# Mutating a minibinder against toxin YafO

The target is the toxin YafO from Pasteurellaceae.

Target sequence: MIYVSVNDDLINFPSIDKIAQGVAVVLETNAEIYPNFLGHYSGLDNHPLAKQYKLSKLHIALSEAELNSSSWRKPKGQSRTSNNFVVFLRHWLCPDYVRILDIIHPDAHERIDSLIPELIEKAEAQFFNLGKSQLEQLNNYKSP

Starting binder sequence: FFEKLEKKKKEIWKELQKKYPDKSEEELKAAFTPVTNQIALSLYKTGKFPSLEEVLKKFEEIFNN

The two are predicted to dock like this:
């Protein structure tokens, strides 16, 4: 079972509960099943700090126009692309616990590299410093 | 950056196993990951590696506390 929490500044992001539940579905199914608003899953392996922390992204559609775009309307979730990223990682000790660090929009491809150090510092401050009992007490979302 | 970091991590892992032969692989990994994460963050921000002696001191603090 995958447990997903979100960084403190994302609590009021529109539909964050559905987004976090969607991340749980993708991860629990080993990227076999995607909700219709999530797409291309990959590690951020071109950035060396992100690679160390195993920082990952999922593309996300944030509007009806994006959901209906030719780049998004694909038979496989992995083939859906957008310029918006859900950026997340797994806890280093308890890998069933996942943290959404940011939802980068618009222009995520252009912006992600400059944001990585800040996101990793937030992960250290809000997530990696937590033990198992504290992780269990987070506001965790699960697959529906 | 990444190649330098991975080479250094391999050196650290070997020295950690040598210094603490009595500790299980799980115990060593539980300390190795947060220490090497801190090293990677420091390397990215400052361009400098700590010495092996400084790194082993961090592990000593973890295992004795």
């Amino acid at each position: 079972m995958i447990y997903v929490s979100v960084n403190d500044d994302l609590i009021n992001f529109p539909s964050i509960d559905k987004i976090a539940q969607g991340v749980a579905v993708v991860l629990e199914t080993n990227a076999e099943i995607y909700p219709n608003f999530l797409g291309h899953y990959s590690g951020l392996d071109n950035h060396p700090l992100a690679k160390q922390y195993k920082l990952s992204k999922l593309h996300i559609a944030l509007s009806e126009a994006e959901l209906n775009s030719s780049s998004w309307r694909k038979p496989k979730g992995q083939s859906r692309t957008s310029n918006n990223f859900v950026v997340f990682l797994r806890h280093w000790l308890c890998p069933d616990y996942v943290r959404i660090l940011d939802i980068i929009h618009p222009d995520a491809h252009e912006r992600i590299d400059s944001l990585i150090p800040e996101l990793i510092e937030k992960a250290e401050a809000q997530f990696f410093n937590l033990g198992k009992s504290q992780l269990e007490q987070l506001n965790n979302y699960k697959s529906p | 950056f990444f190649e330098k970091l991975e080479k250094k991590k391999k050196e650290i892992w070997k020295e950690l196993q040598k210094k603490y032969p009595d500790k299980s692989e799980e115990e060593l990994k539980a300390a190795f990951t947060p220490v090497t994460n801190q090293i990677a963050l420091s390397l990215y921000k400052t361009g400098k590696f700590p010495s092996l002696e400084e790194v082993l001191k961090k592990f000593e603090e973890i295992f004795n506390n």

All structures and effects on binding described here were computed rather than measured.

Trial 1. Lys29Glu, in the binder's second helix, made no real difference to the calculation, and the starting design remained the current lead. Neither side chain kept a steady contact with the target, which probably explains why the charge could be reversed.

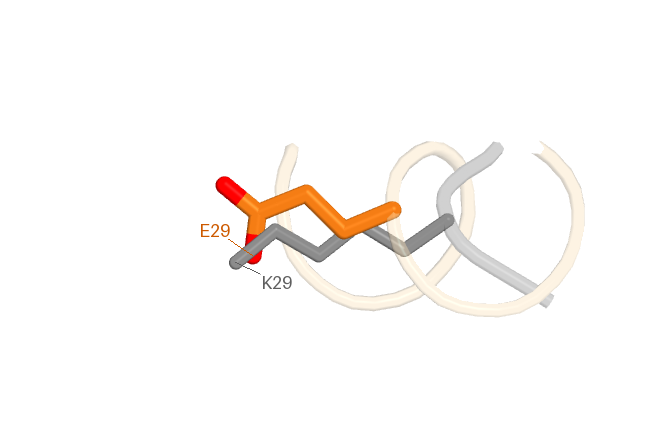
Lys29Glu, with the old side chain in gray and the new in orange; target residues, otherwise blue, are too distant to appear. The close-ups each come from a single predicted structure, whose polar contacts are dashed; a bond that most other predictions lack is treated as absent in the text.

Trial 2. The calculation favored Pro34Phe, also in helix 2, and this variant became the current lead. Both residues rested against the target's Trp92, but phenylalanine offers a broader aromatic surface, and removing a proline may also have eased the helix. Elsewhere, binder Thr36 gained a hydrogen bond to target Gln52. The binder also gave up Leu5's contact with Gln52, Thr33's with Trp92, and Tyr44's hydrogen bond to target His47.

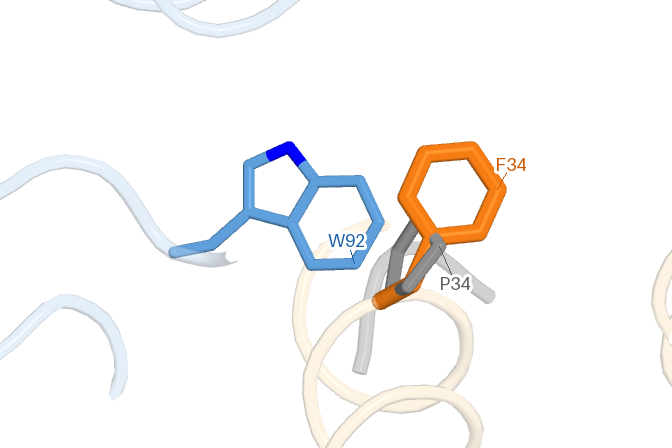
Pro34Phe beside the target's Trp92.

Trial 3. Thr36His was strongly disfavored. Threonine had been hydrogen bonding from helix 2 to target Gln52, and with histidine the binder could not be placed reliably on the target. The bulkier ring may not fit where the small hydroxyl did.

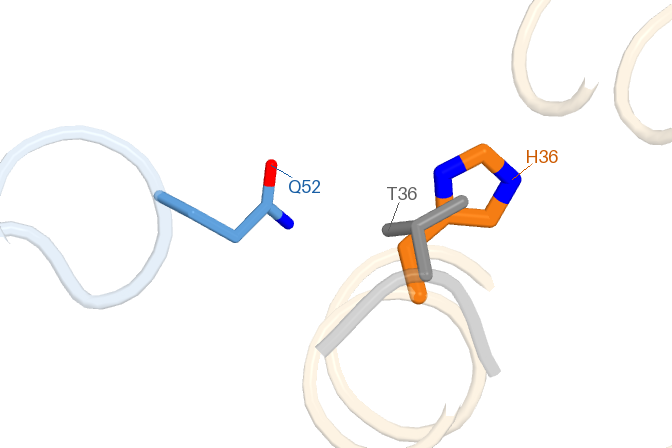
Thr36His with the target's Gln52.

Trial 4. Tyr44Arg, farther along helix 2, was heavily disfavored by the calculation. The tyrosine had lain against target Leu49 and Pro117, whereas the variant gave no trustworthy model of the complex. A flexible, charged side chain is plausibly a poor substitute for a ring on this nonpolar patch.

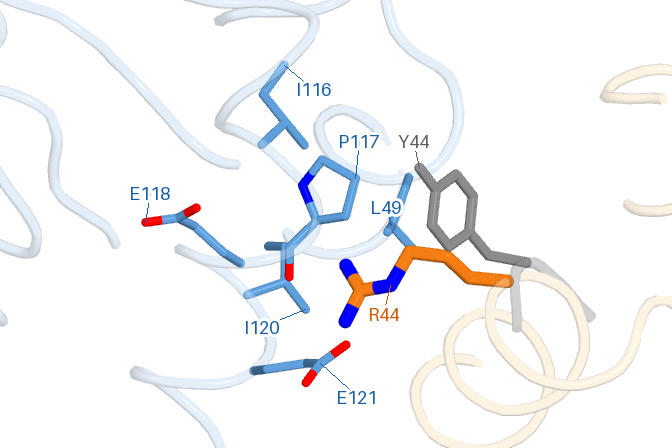
Tyr44Arg laid onto the earlier design's pose, near target residues including Leu49, Pro117 and Glu121.

Trial 5. The calculation strongly disfavored Tyr44Gln. Again the binder's placement became uncertain, leaving no new contacts to interpret. Since glutamine is neutral, arginine's charge is unlikely to be the whole story: both mutations removed the ring that covered target Leu49 and Pro117.

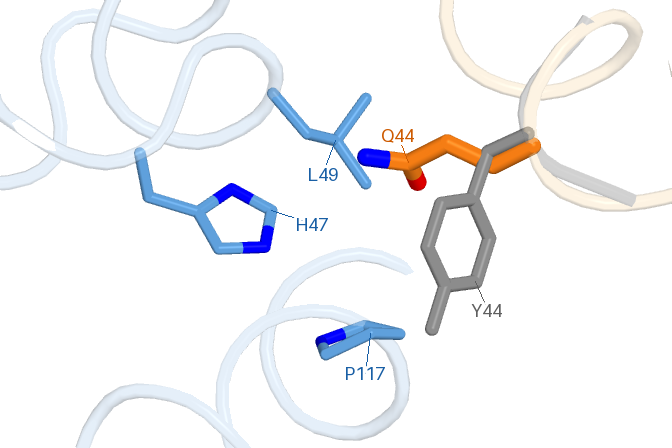
Tyr44Gln overlaid on the earlier design's pose, with target His47, Leu49 and Pro117.

Trial 6. Tyr44Ile was disfavored, though less severely than the polar replacements. Isoleucine kept the contact with target Leu49 but lost the one with Pro117. This suggests that hydrophobic character does part of the job here, while tyrosine's length and flat face are needed to span the patch.

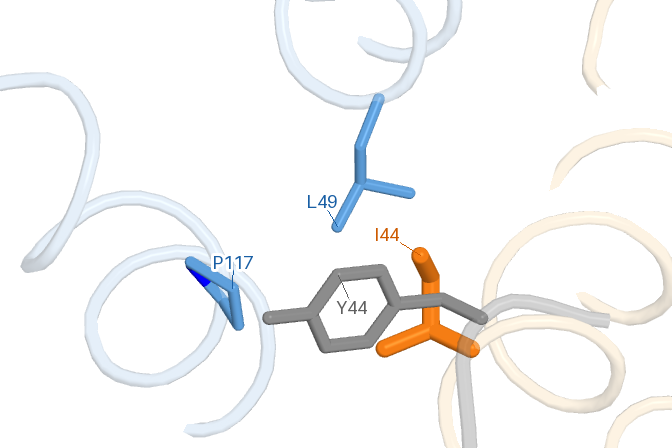
Tyr44Ile next to target Leu49 and Pro117.

Trial 7. Asn37Pro, in helix 2, was disfavored by a wide margin. The asparagine had hydrogen bonded to target Gln52 and nestled against Tyr53, with which it also shared a hydrogen bond involving the backbone. No dependable arrangement emerged with proline, which cannot donate hydrogen bonds and may have distorted the helix.

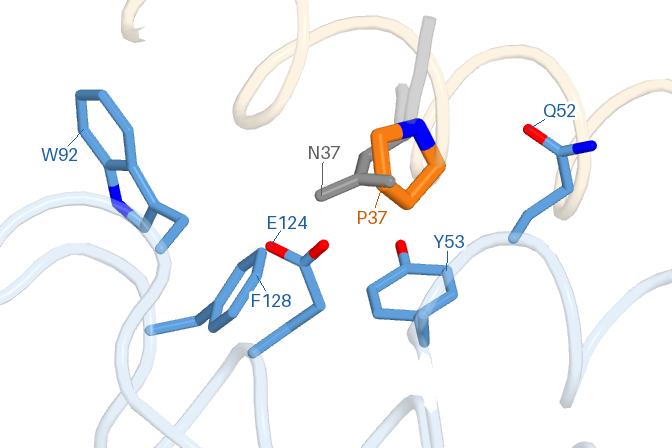
Asn37Pro among target Gln52, Tyr53, Trp92, Glu124 and Phe128.

Trial 8. Asn37Met was strongly disfavored as well, and the prediction could not settle where the binder belonged. Methionine is comfortable in helices, so backbone distortion alone seems unlikely to explain this position's sensitivity. Asparagine's compact polar fit against target Gln52 and Tyr53 probably mattered.

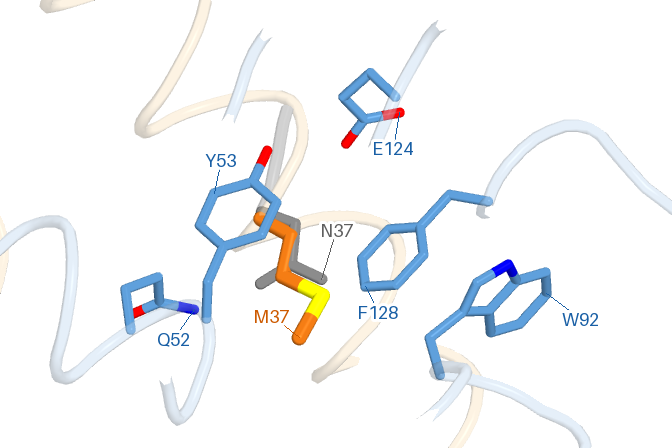
Asn37Met with target Gln52, Tyr53 and their neighbors.

Trial 9. The calculation strongly favored Phe2Glu, at the start of helix 1, and it joined Pro34Phe in the current lead. Glutamate lay against target Pro48, as phenylalanine had. The gains came elsewhere: binder Lys45 settled against target Glu121, and Phe59 and Ile62, in the binder's third helix, met target Trp92. Glutamate generally suits the beginning of a helix and may have subtly changed how the binder sat, but its own contact does not explain the size of the effect.

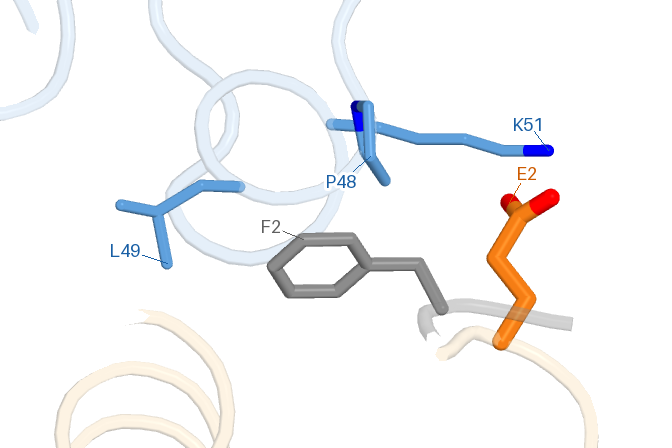
Phe2Glu near target Pro48, Leu49 and Lys51.

Trial 10. Glu25Asp was neither favored nor disfavored, and was not carried forward. This helix 2 position had no lasting contact with the target before or after, so shortening the side chain while keeping its charge presumably disturbed little.

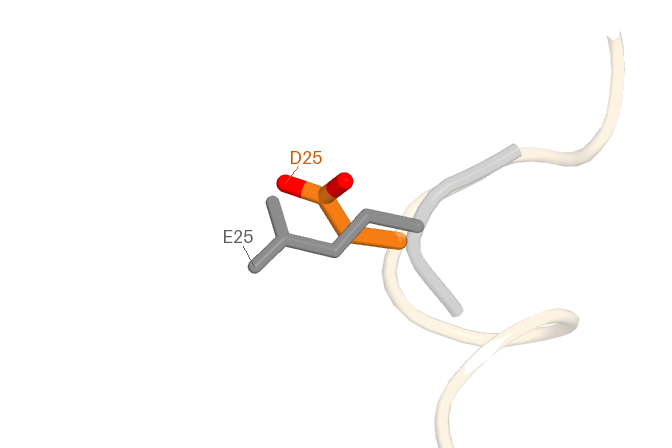
Glu25Asp, with no target residue near enough to draw.

Trial 11. With Phe32His, in helix 2, the calculation came out about even, and the current lead stayed. Neither ring engaged the target consistently. Binder Leu5 regained its contact with target Gln52, without any clear predicted benefit.

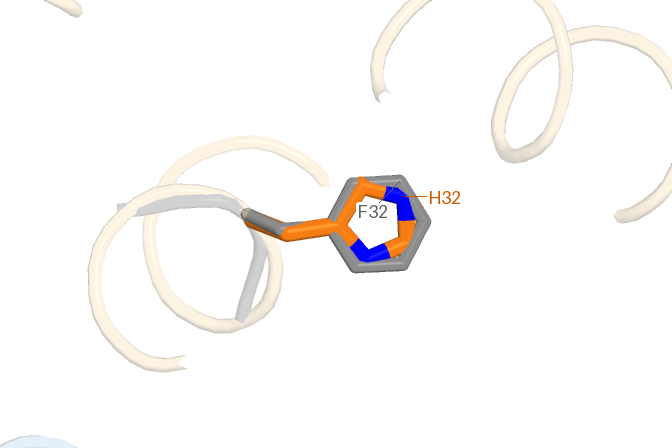
Phe32His, with no target residue within drawing range.

Trial 12. Asn37Ser was strongly disfavored. Yet serine preserved asparagine's hydrogen bonding to target Gln52 and Tyr53, along with the packing against Tyr53. Around it, binder Phe34 reached target Phe128 and binder Leu41 reached target Ile120, while the packing that binder Lys45, Phe59 and Ile62 had gained in trial 9 disappeared. The smaller residue may have shifted the binder as a whole, showing that a mutation can keep its local partners and still be costly.

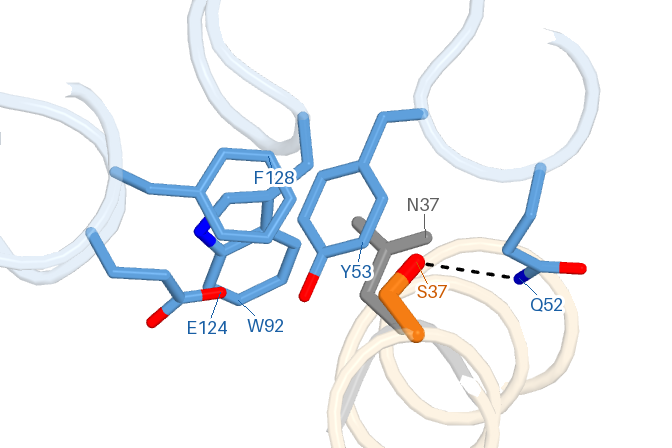
Asn37Ser surrounded by target Gln52, Tyr53, Trp92, Glu124 and Phe128.

Trial 13. The calculation heavily disfavored Gln38Leu, in helix 2. Glutamine had hydrogen bonded to target Glu124, whereas leucine only grazed that residue and Tyr53. Binder Ile62 also lost touch with target Asn129, and binder Asn65 lost its hydrogen bonds to target Ser133 and Gln134. Depriving a carboxylate of its polar partner is a likely cause.

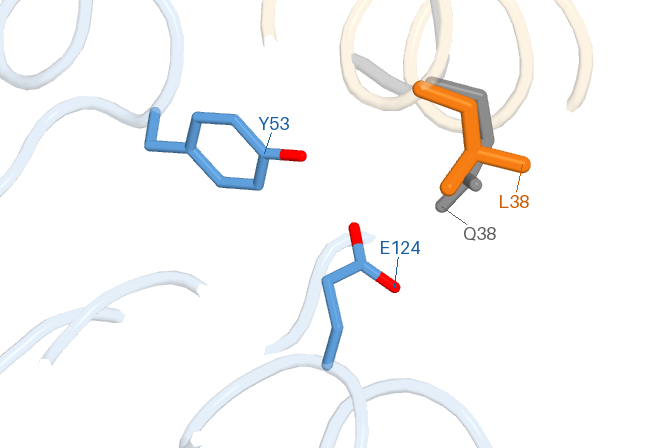
Gln38Leu beside target Tyr53 and Glu124.

Trial 14. Thr36Ser left the calculation essentially unchanged and was not kept. Threonine's hydrogen bond to target Gln52 gave way to a glancing contact. That bond therefore seems dispensable, and histidine's trouble at this position more likely came from its bulk.

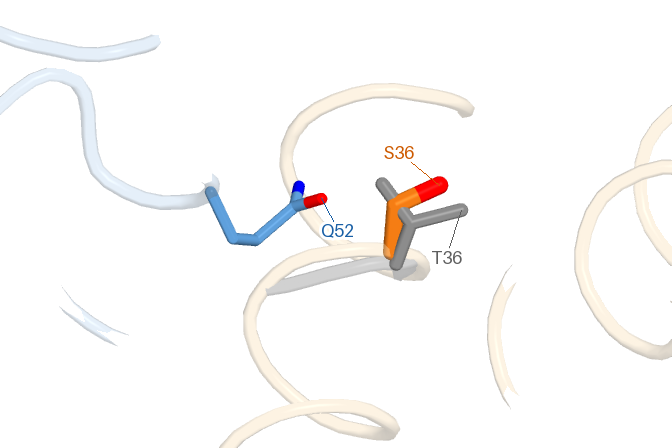
Thr36Ser next to the target's Gln52.

Trial 15. Leu41Arg, in helix 2, was sharply disfavored. Leucine had only brushed target Leu49, Tyr53, Ile120, Glu121 and Glu124. Arginine pressed against Tyr53, Ile120 and Glu124 and formed a salt bridge with Glu121. However, packing was lost between binder Glu2 and target Pro48, binder Lys45 and target Glu121, and binder Phe59 and target Trp92. Accommodating the long side chain may have cost more across the interface than the salt bridge returned.

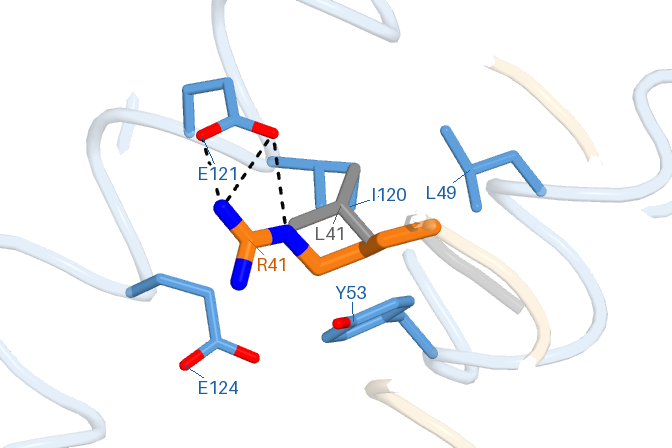
Leu41Arg among target Leu49, Tyr53, Ile120, Glu121 and Glu124.

Trial 16. The calculation was indifferent to Glu15Lys, so the current lead stood. Neither residue at this helix 1 site held a contact with the target, which probably left the charge reversal little to act on.

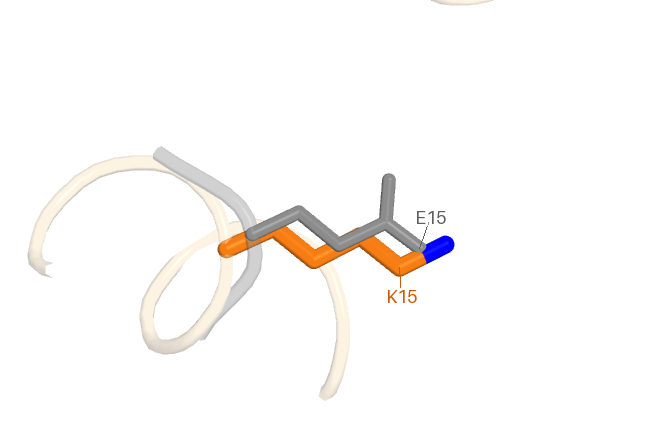
Glu15Lys, with the target too far away to be drawn.

Trial 17. Glu54Asp, in helix 3, came out roughly level with the current lead and was set aside. Both acidic side chains lacked a steady partner on the target, consistent with the neutral result.

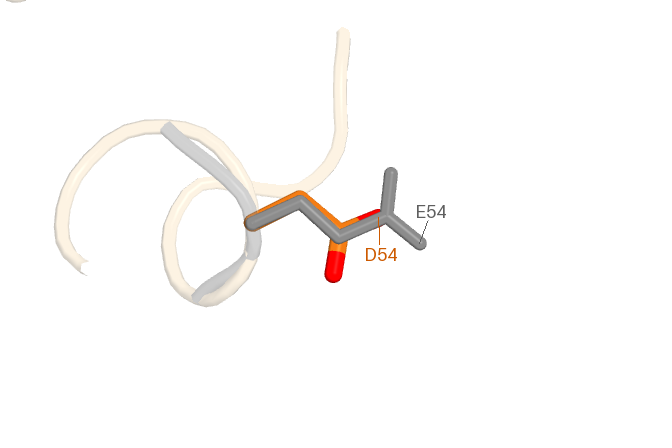
Glu54Asp, with no target residue close by.

Trial 18. Phe1Leu, at the binder's N-terminus, was strongly disfavored by the calculation. Phenylalanine had rested on target Pro48, but leucine found no stable contact. Binder Lys45 also lost its packing against target Glu121, and binder Phe59 and Ile62 came away from target Trp92. Aromatic rings often stack well on proline, and this one may have helped hold the binder's orientation.

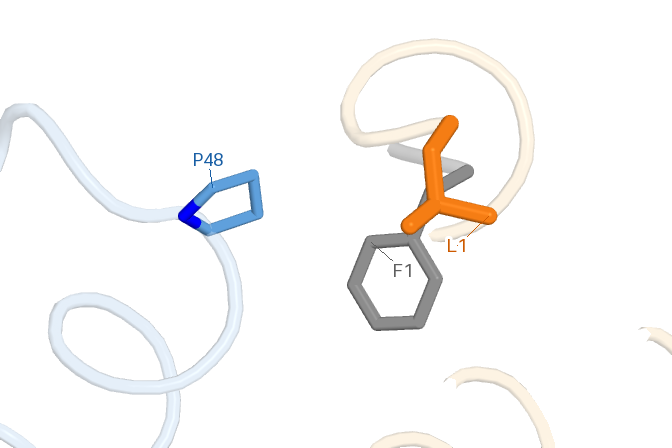
Phe1Leu beside the target's Pro48.

Trial 19. Asn65Arg, at the binder's C-terminus, was neither favored nor disfavored, and the current lead was retained. Asparagine's hydrogen bonds to target Ser133 and Gln134 were exchanged for one from arginine to the backbone of target Asn129. This end of the chain appears able to trade polar partners at little cost.

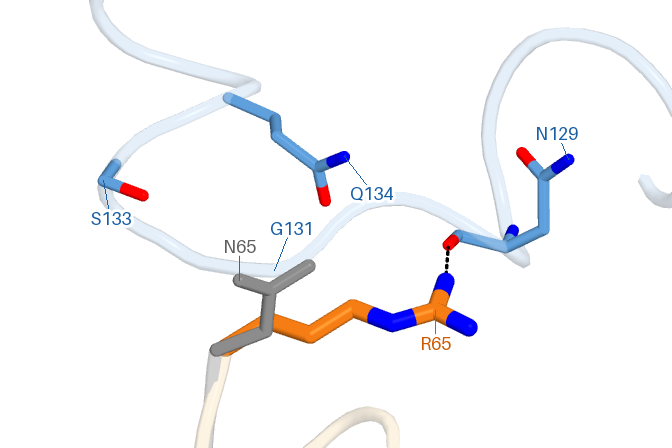
Asn65Arg near target Asn129, Gly131, Ser133 and Gln134.

The best design overall came from trial 9 and carried Phe2Glu and Pro34Phe. The calculation strongly favored it over the start, and its interface was predicted with confidence.

Final binder sequence: FEEKLEKKKKEIWKELQKKYPDKSEEELKAAFTFVTNQIALSLYKTGKFPSLEEVLKKFEEIFNN

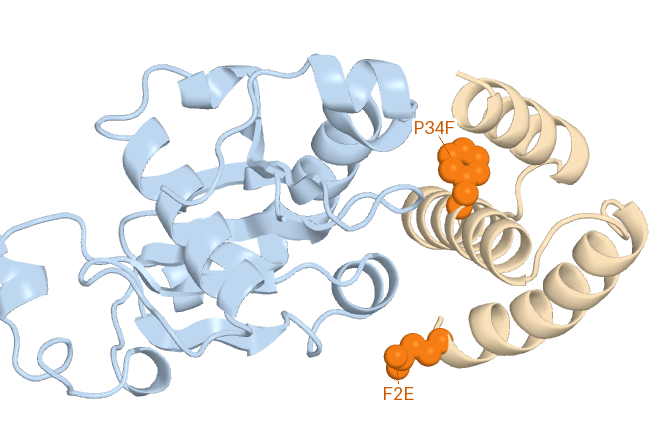
The final complex, with the target in pale blue, the binder in pale orange, and the side chains from Phe2Glu and Pro34Phe as orange spheres.

Against YafO, the predictions favor a binder whose second helix presents a polar center flanked by aromatic residues. In the center, binder Asn37 meets target Gln52 and Tyr53, and binder Gln38 hydrogen bonds to target Glu124. On one side, binder Phe34 lies against target Trp92, joined by Phe59 and Ile62 from helix 3, which were never mutated. On the other, binder Tyr44 covers target Leu49 and Pro117 and, in the final model, hydrogen bonds to His47, while binder Lys45 forms a salt bridge with target Glu121. Beside target Pro48, the predictions prefer phenylalanine at binder position 1 and glutamate at position 2.

On the binder, they argue against removing the rings at positions 1 and 44, replacing Asn37 even with serine, or putting leucine in place of the polar Gln38. They favor a small side chain at 36, and leucine over arginine at 41 despite the salt bridge on offer. The substitutions tried at 15, 25, 29, 32, 54 and 65 made little difference to predicted binding.